Researcher: The target is an AprI/Inh family metalloprotease inhibitor from Brevundimonas: MRLERTPRLAEPAEVAGHWRIETKGDGCGVSLTAESVVFPGPDAAGWRLTGDDACLATLHLRGVEAWRPSSDGIALLRADGSLVVFLSRKGQGFEGPGPDGERLRLVRA

The starting minibinder is: QNMDIDEFVELLENYLEKLIGDDEEVKEKVEEIIHKYVKSVEDGDGDYTWGHFAEQLADLLYKKGGISPKKIWEFLNAFYERLESQ

Modeller: All structures and binding effects here are computed, not measured.

Researcher: The first trial changes binder Gln1 to Lys, Ile5 to Leu and Gly51 to Ala. Gln1 has no steady partner, Ile5 rests on target Met1, and Gly51's backbone hydrogen-bonds to target Asp72. Is the result a stronger or weaker binder?

Modeller: Much weaker, by prediction, with no reliable placement on the target. Alanine's methyl may crowd the approach to Asp72, but no edit is isolated.

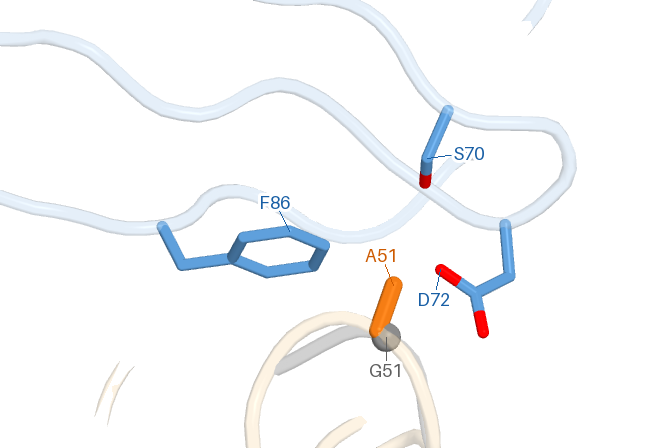
Binder Gly51 to Ala, overlaid on the earlier pose, with the old residue gray, the new orange, and target Ser70, Asp72 and Phe86 blue. Throughout, dashed lines are the polar contacts of just the one model drawn; a bond that most other predictions lack is treated as absent in the text.

Researcher: Binder Glu55 forms a salt bridge with target Arg68 and touches Ala75 and Phe86. Does Glu55 to Gln, together with Gly51 to Trp beside target Asp72, improve affinity?

Modeller: No, predicted affinity drops sharply, and the binding arrangement becomes uncertain. Glutamine lacks the charge for the bridge, and tryptophan may not fit where glycine sits.

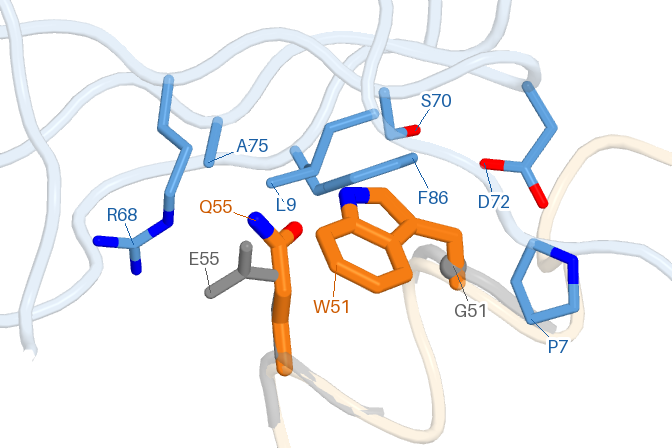
Binder Gly51 to Trp and Glu55 to Gln, overlaid on the earlier pose near target Arg68, Asp72 and Phe86.

Researcher: Binder Asn77 and Glu81 make no lasting contact, while Glu84 grazes target Arg5 and Thr6. Do Asn77 to Trp, Glu81 to Asp and Glu84 to Val leave binding unchanged?

Modeller: No, predicted binding rises greatly, making this the current lead. Trp77 meets target Ser71, Asp81 pairs with target Arg8, and Val84 lies against target Leu3 and Arg5. Burying more nonpolar surface probably helps, though the edits' separate contributions are unknown.

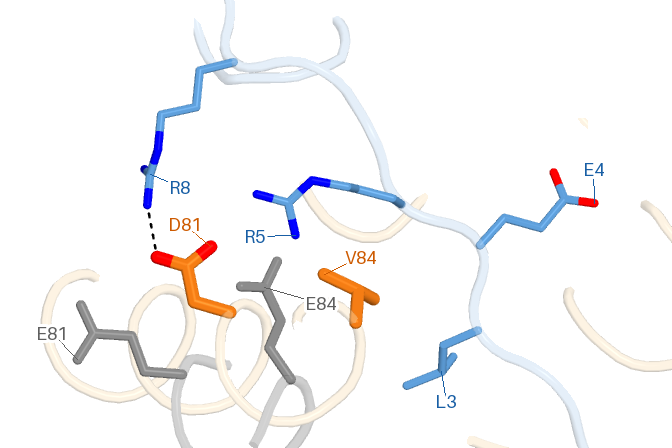
Binder Glu84 to Val and Glu81 to Asp near target Leu3, Arg5 and Arg8, with the old binder overlaid on the new pose.

Researcher: Binder Trp73 now touches target Ala44 and Arg68, and Ser85 brushes target Arg5. Do Trp73 to Arg and Ser85 to Asn leave the target more firmly bound?

Modeller: Yes, more firmly in the model, so both join the current lead. Asn85 hydrogen-bonds to target Arg5, while Arg73 stays against target Arg68 despite their shared positive charge. The new bond may help offset that repulsion.

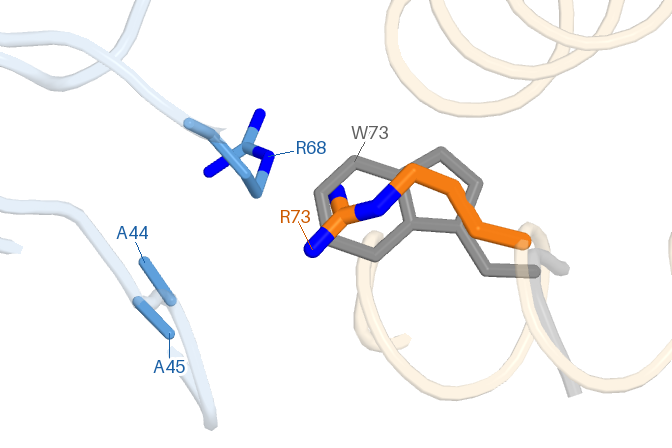
Binder Trp73 to Arg beside target Ala44, Ala45 and Arg68.

Researcher: Binder Phe8 contacts target Met1 and Leu3, and binder Leu83 also contacts Leu3. Would Phe8 to Ile with Leu83 to Met bind more strongly or weakly?

Modeller: Far more weakly, as predicted. Neither replacement keeps a steady contact, and backbone bonds to target Met1 and Leu3 disappear. The target's N-terminal tail seems to need a closely fitting hydrophobic surface.

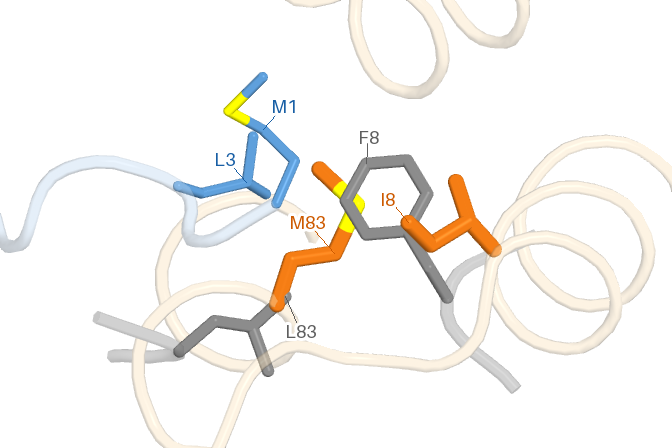
Binder Phe8 to Ile and Leu83 to Met with target Met1 and Leu3.

Researcher: Binder Met3 pairs its backbone with target Met1. Binder Phe8 contacts target Met1 and Leu3, which binder Tyr37 only skims. Do Met3 to Phe, Phe8 to His and Tyr37 to His improve affinity?

Modeller: No, computed affinity falls steeply, leaving no dependable pose. Polar histidines may suit that greasy tail poorly.

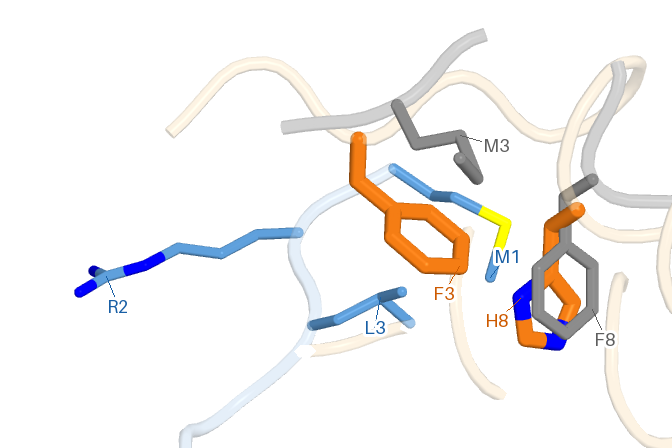
Binder Phe8 to His and Met3 to Phe, overlaid on the earlier pose near target Met1, Arg2 and Leu3.

Researcher: Binder Asp6 has no regular partner, His52 leans on target Phe86, and Glu55 bridges to target Arg68. Is binding unchanged by Asp6 to Glu, His52 to Arg and Glu55 to Trp?

Modeller: No, it is predicted to fall a long way, without a trustworthy pose. Removing an acid and adding a positive charge near Arg68 is a plausible cause.

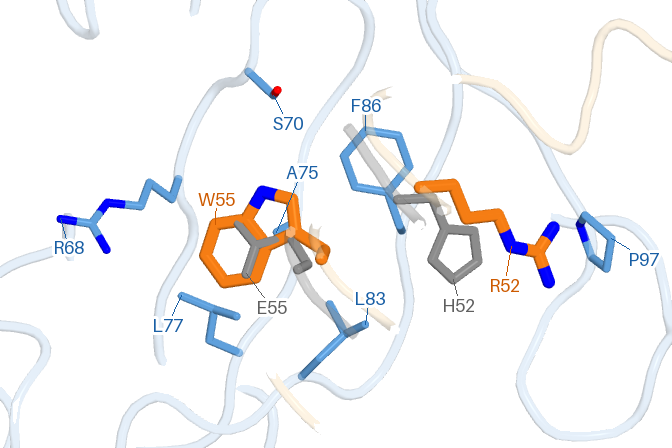
Binder Glu55 to Trp and His52 to Arg near target Arg68, Ala75 and Phe86.

Researcher: Does binder His52 to Arg alone, at that contact with target Phe86, hold the target more firmly than the current lead?

Modeller: No, less firmly in the prediction. Arginine still touches Phe86, but binder Gly46 loses its bond to target Ser88. The compact histidine ring may fit better.

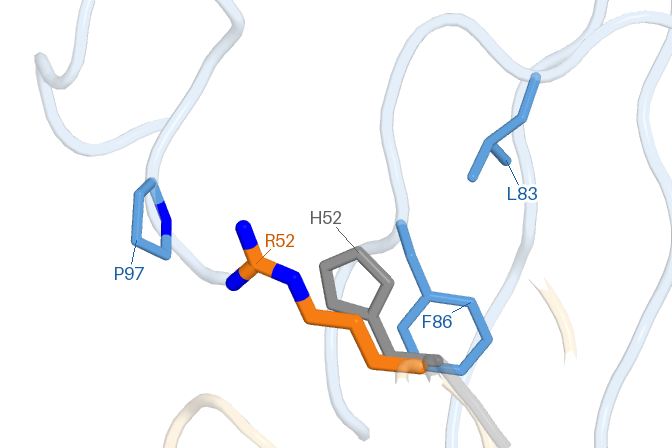
Binder His52 to Arg with target Leu83, Phe86 and Pro97.

Researcher: Binder Lys70 lies against target Asp43. Would Lys70 to Glu give a stronger or weaker binder?

Modeller: Weaker, computationally. Glutamate remains against Asp43, probably replacing charge attraction with repulsion.

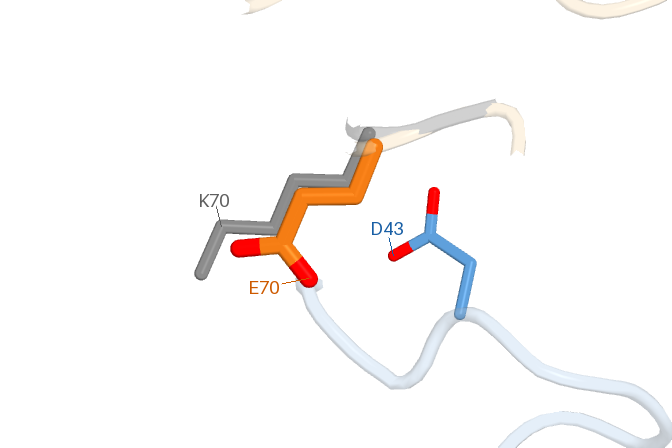
Binder Lys70 to Glu beside target Asp43.

Researcher: Binder Leu83 touches target Leu3. Does Leu83 to Phe improve affinity?

Modeller: Yes, predicted affinity improves, and Phe83 enters the current lead. It has no steady target contact itself, but the tail's contacts rearrange: binder Ile5 gains a backbone bond with target Met1 and touches Leu3, while earlier backbone pairings go. The benefit may be indirect, through the binder's internal packing.

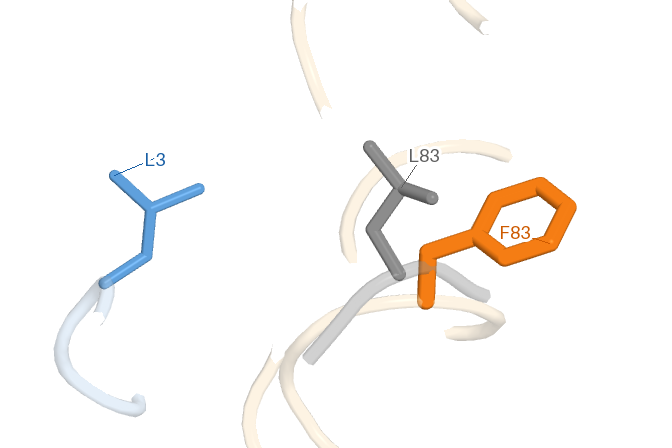
Binder Leu83 to Phe near target Leu3.

Researcher: Binder Trp77 now spans target Thr6, Ser71 and Asp72. Does Trp77 to His leave binding unchanged?

Modeller: No, modelled binding goes down. Histidine touches target Leu9 instead; its smaller ring presumably cannot cover both the tail and the Ser71 loop.

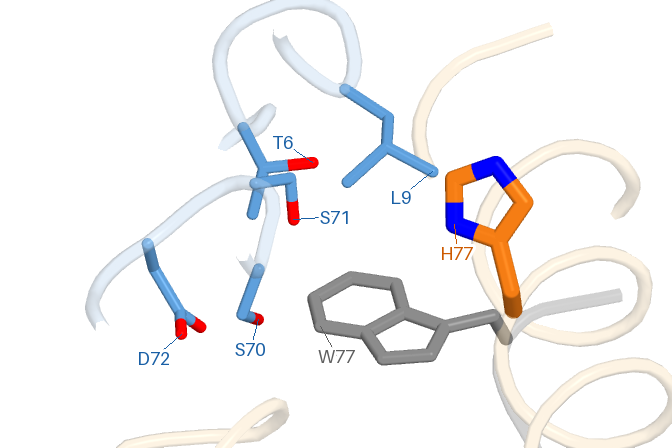
Binder Trp77 to His with target Thr6, Leu9, Ser71 and Asp72.

Researcher: Binder His52 rests on target Phe86, while Lys63 and Gly66 lack steady contacts. Do His52 to Arg, Lys63 to Arg and Gly66 to Asn give a firmer hold?

Modeller: No, a much looser one is expected. Arg52 keeps the Phe86 contact and the other two stay unengaged, so the contacts don't explain the large loss.

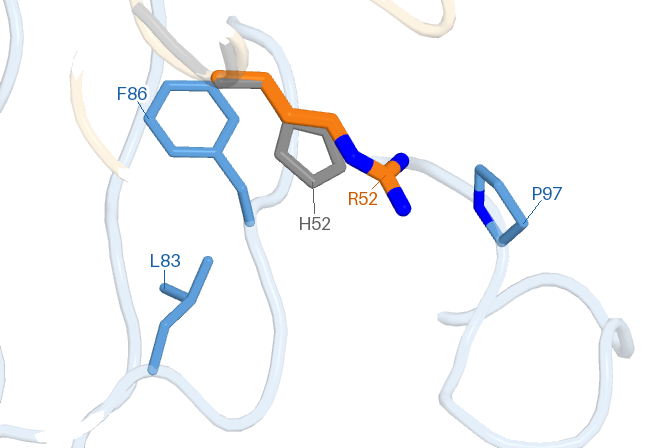
Binder His52 to Arg near target Leu83, Phe86 and Pro97.

Researcher: Suppose binder His52 to Arg, again at target Phe86, comes with Val30 to Ala and Glu74 to Asp, at positions without stable contacts. Stronger or weaker?

Modeller: Much weaker in the prediction, although Arg52 adds a hydrogen bond to Phe86's backbone. Binder Ile5 loses its bond to target Met1 and its contact with Leu3. Shrinking Val30 might disturb the helices supporting that tail, but this is not isolated.

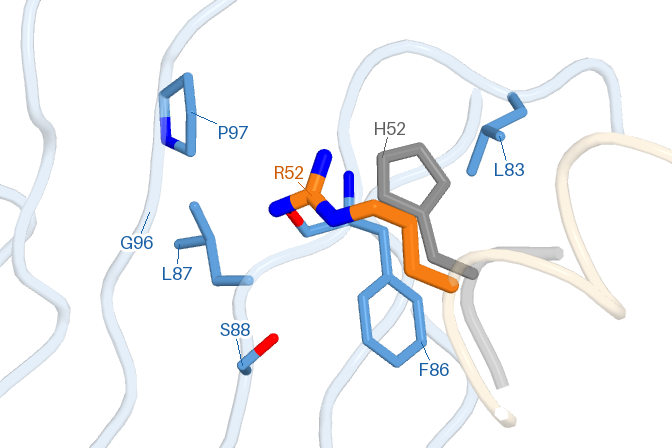
Binder His52 to Arg with target Phe86, Leu87, Ser88 and Pro97.

Researcher: Binder Met3 now pairs its backbone with target Leu3, Asp4 hydrogen-bonds to target Met1's backbone, and Tyr37 grazes target Leu3. Do Met3 to Ala, Asp4 to Leu and Tyr37 to Arg improve affinity?

Modeller: No, predicted affinity drops greatly. The pose shifts, none of the replacements holds a contact, and binder Ile5 releases target Met1. A loosened grip on the tail is the likely reason.

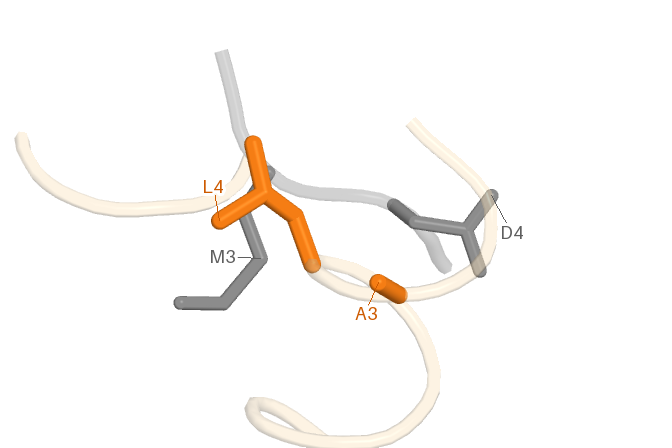
Binder Met3 to Ala and Asp4 to Leu, with the old binder overlaid on the new pose.

Researcher: In the current lead, with Phe83, binder His52 still touches target Phe86. Does His52 to Arg alone leave binding unchanged here?

Modeller: No, computed binding declines again. The contacts stay the same and offer no explanation, though arginine's flexibility or charge may carry a cost.

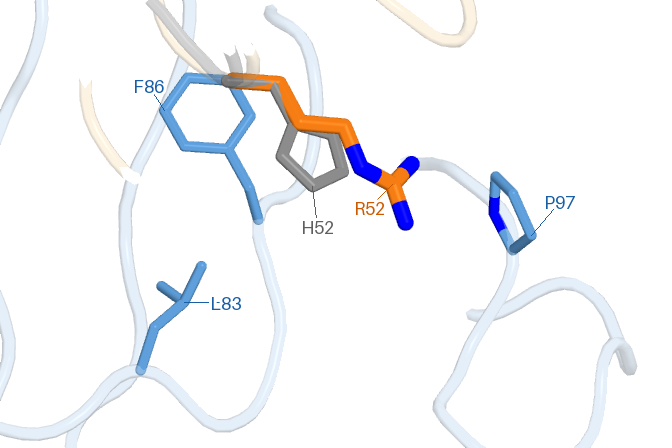
Binder His52 to Arg beside target Leu83, Phe86 and Pro97.

Researcher: Binder Gln86 hydrogen-bonds through its backbone to target Arg5. Does Gln86 to Met leave the target more firmly bound?

Modeller: No, less firmly, as modelled. Methionine only brushes Arg5 and the bond is gone, perhaps because the chain end settles differently.

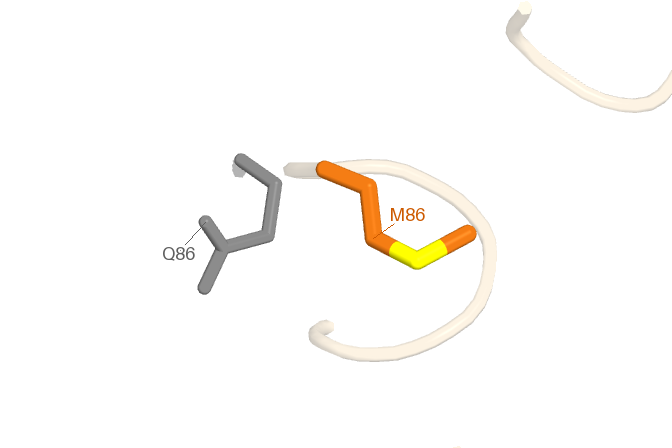
Binder Gln86 to Met in close-up.

Researcher: Which design is best overall?

Modeller: The one carrying Trp73 to Arg, Asn77 to Trp, Glu81 to Asp, Leu83 to Phe, Glu84 to Val and Ser85 to Asn. Its interface is confidently modelled, and its predicted binding is far better than the start's.

Its sequence is: QNMDIDEFVELLENYLEKLIGDDEEVKEKVEEIIHKYVKSVEDGDGDYTWGHFAEQLADLLYKKGGISPKKIREFLWAFYDRFVNQ

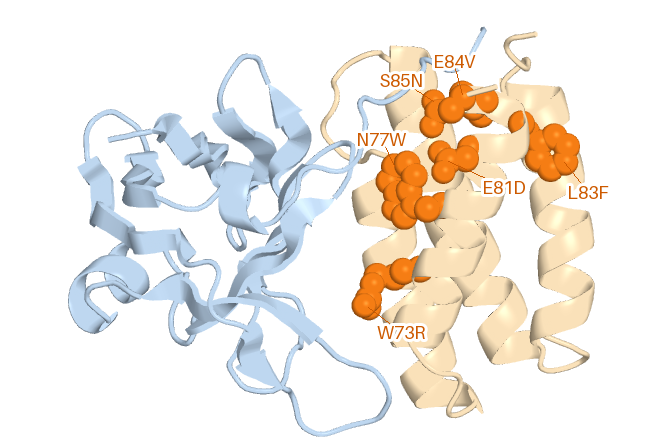
The final complex, with the target pale blue, the binder pale orange, and side chains that differ from the start as orange spheres.

Researcher: What does this target want from a binder?

Modeller: The predictions favor holding its N-terminal tail with backbone hydrogen bonds from binder Met3 and Ile5, and surrounding target Leu3 with hydrophobic binder Ile5, Phe8, Val41 and Val84. Binder Phe83 appears to help indirectly, while Asn85 and Gln86 hydrogen-bond farther along the tail.

Elsewhere, they favor a large aromatic at binder position 77, histidine at 52 against target Phe86, and lysine at 70 beside target Asp43. Binder Gly51 at target Asp72 and acidic Glu55 at target Arg68 also look worth keeping, though they change only in combinations.

In the binder, the predictions argue against arginine at 52, glutamate at 70, histidine at 77, methionine at 86, and sets of edits that loosen the hold on the target's tail.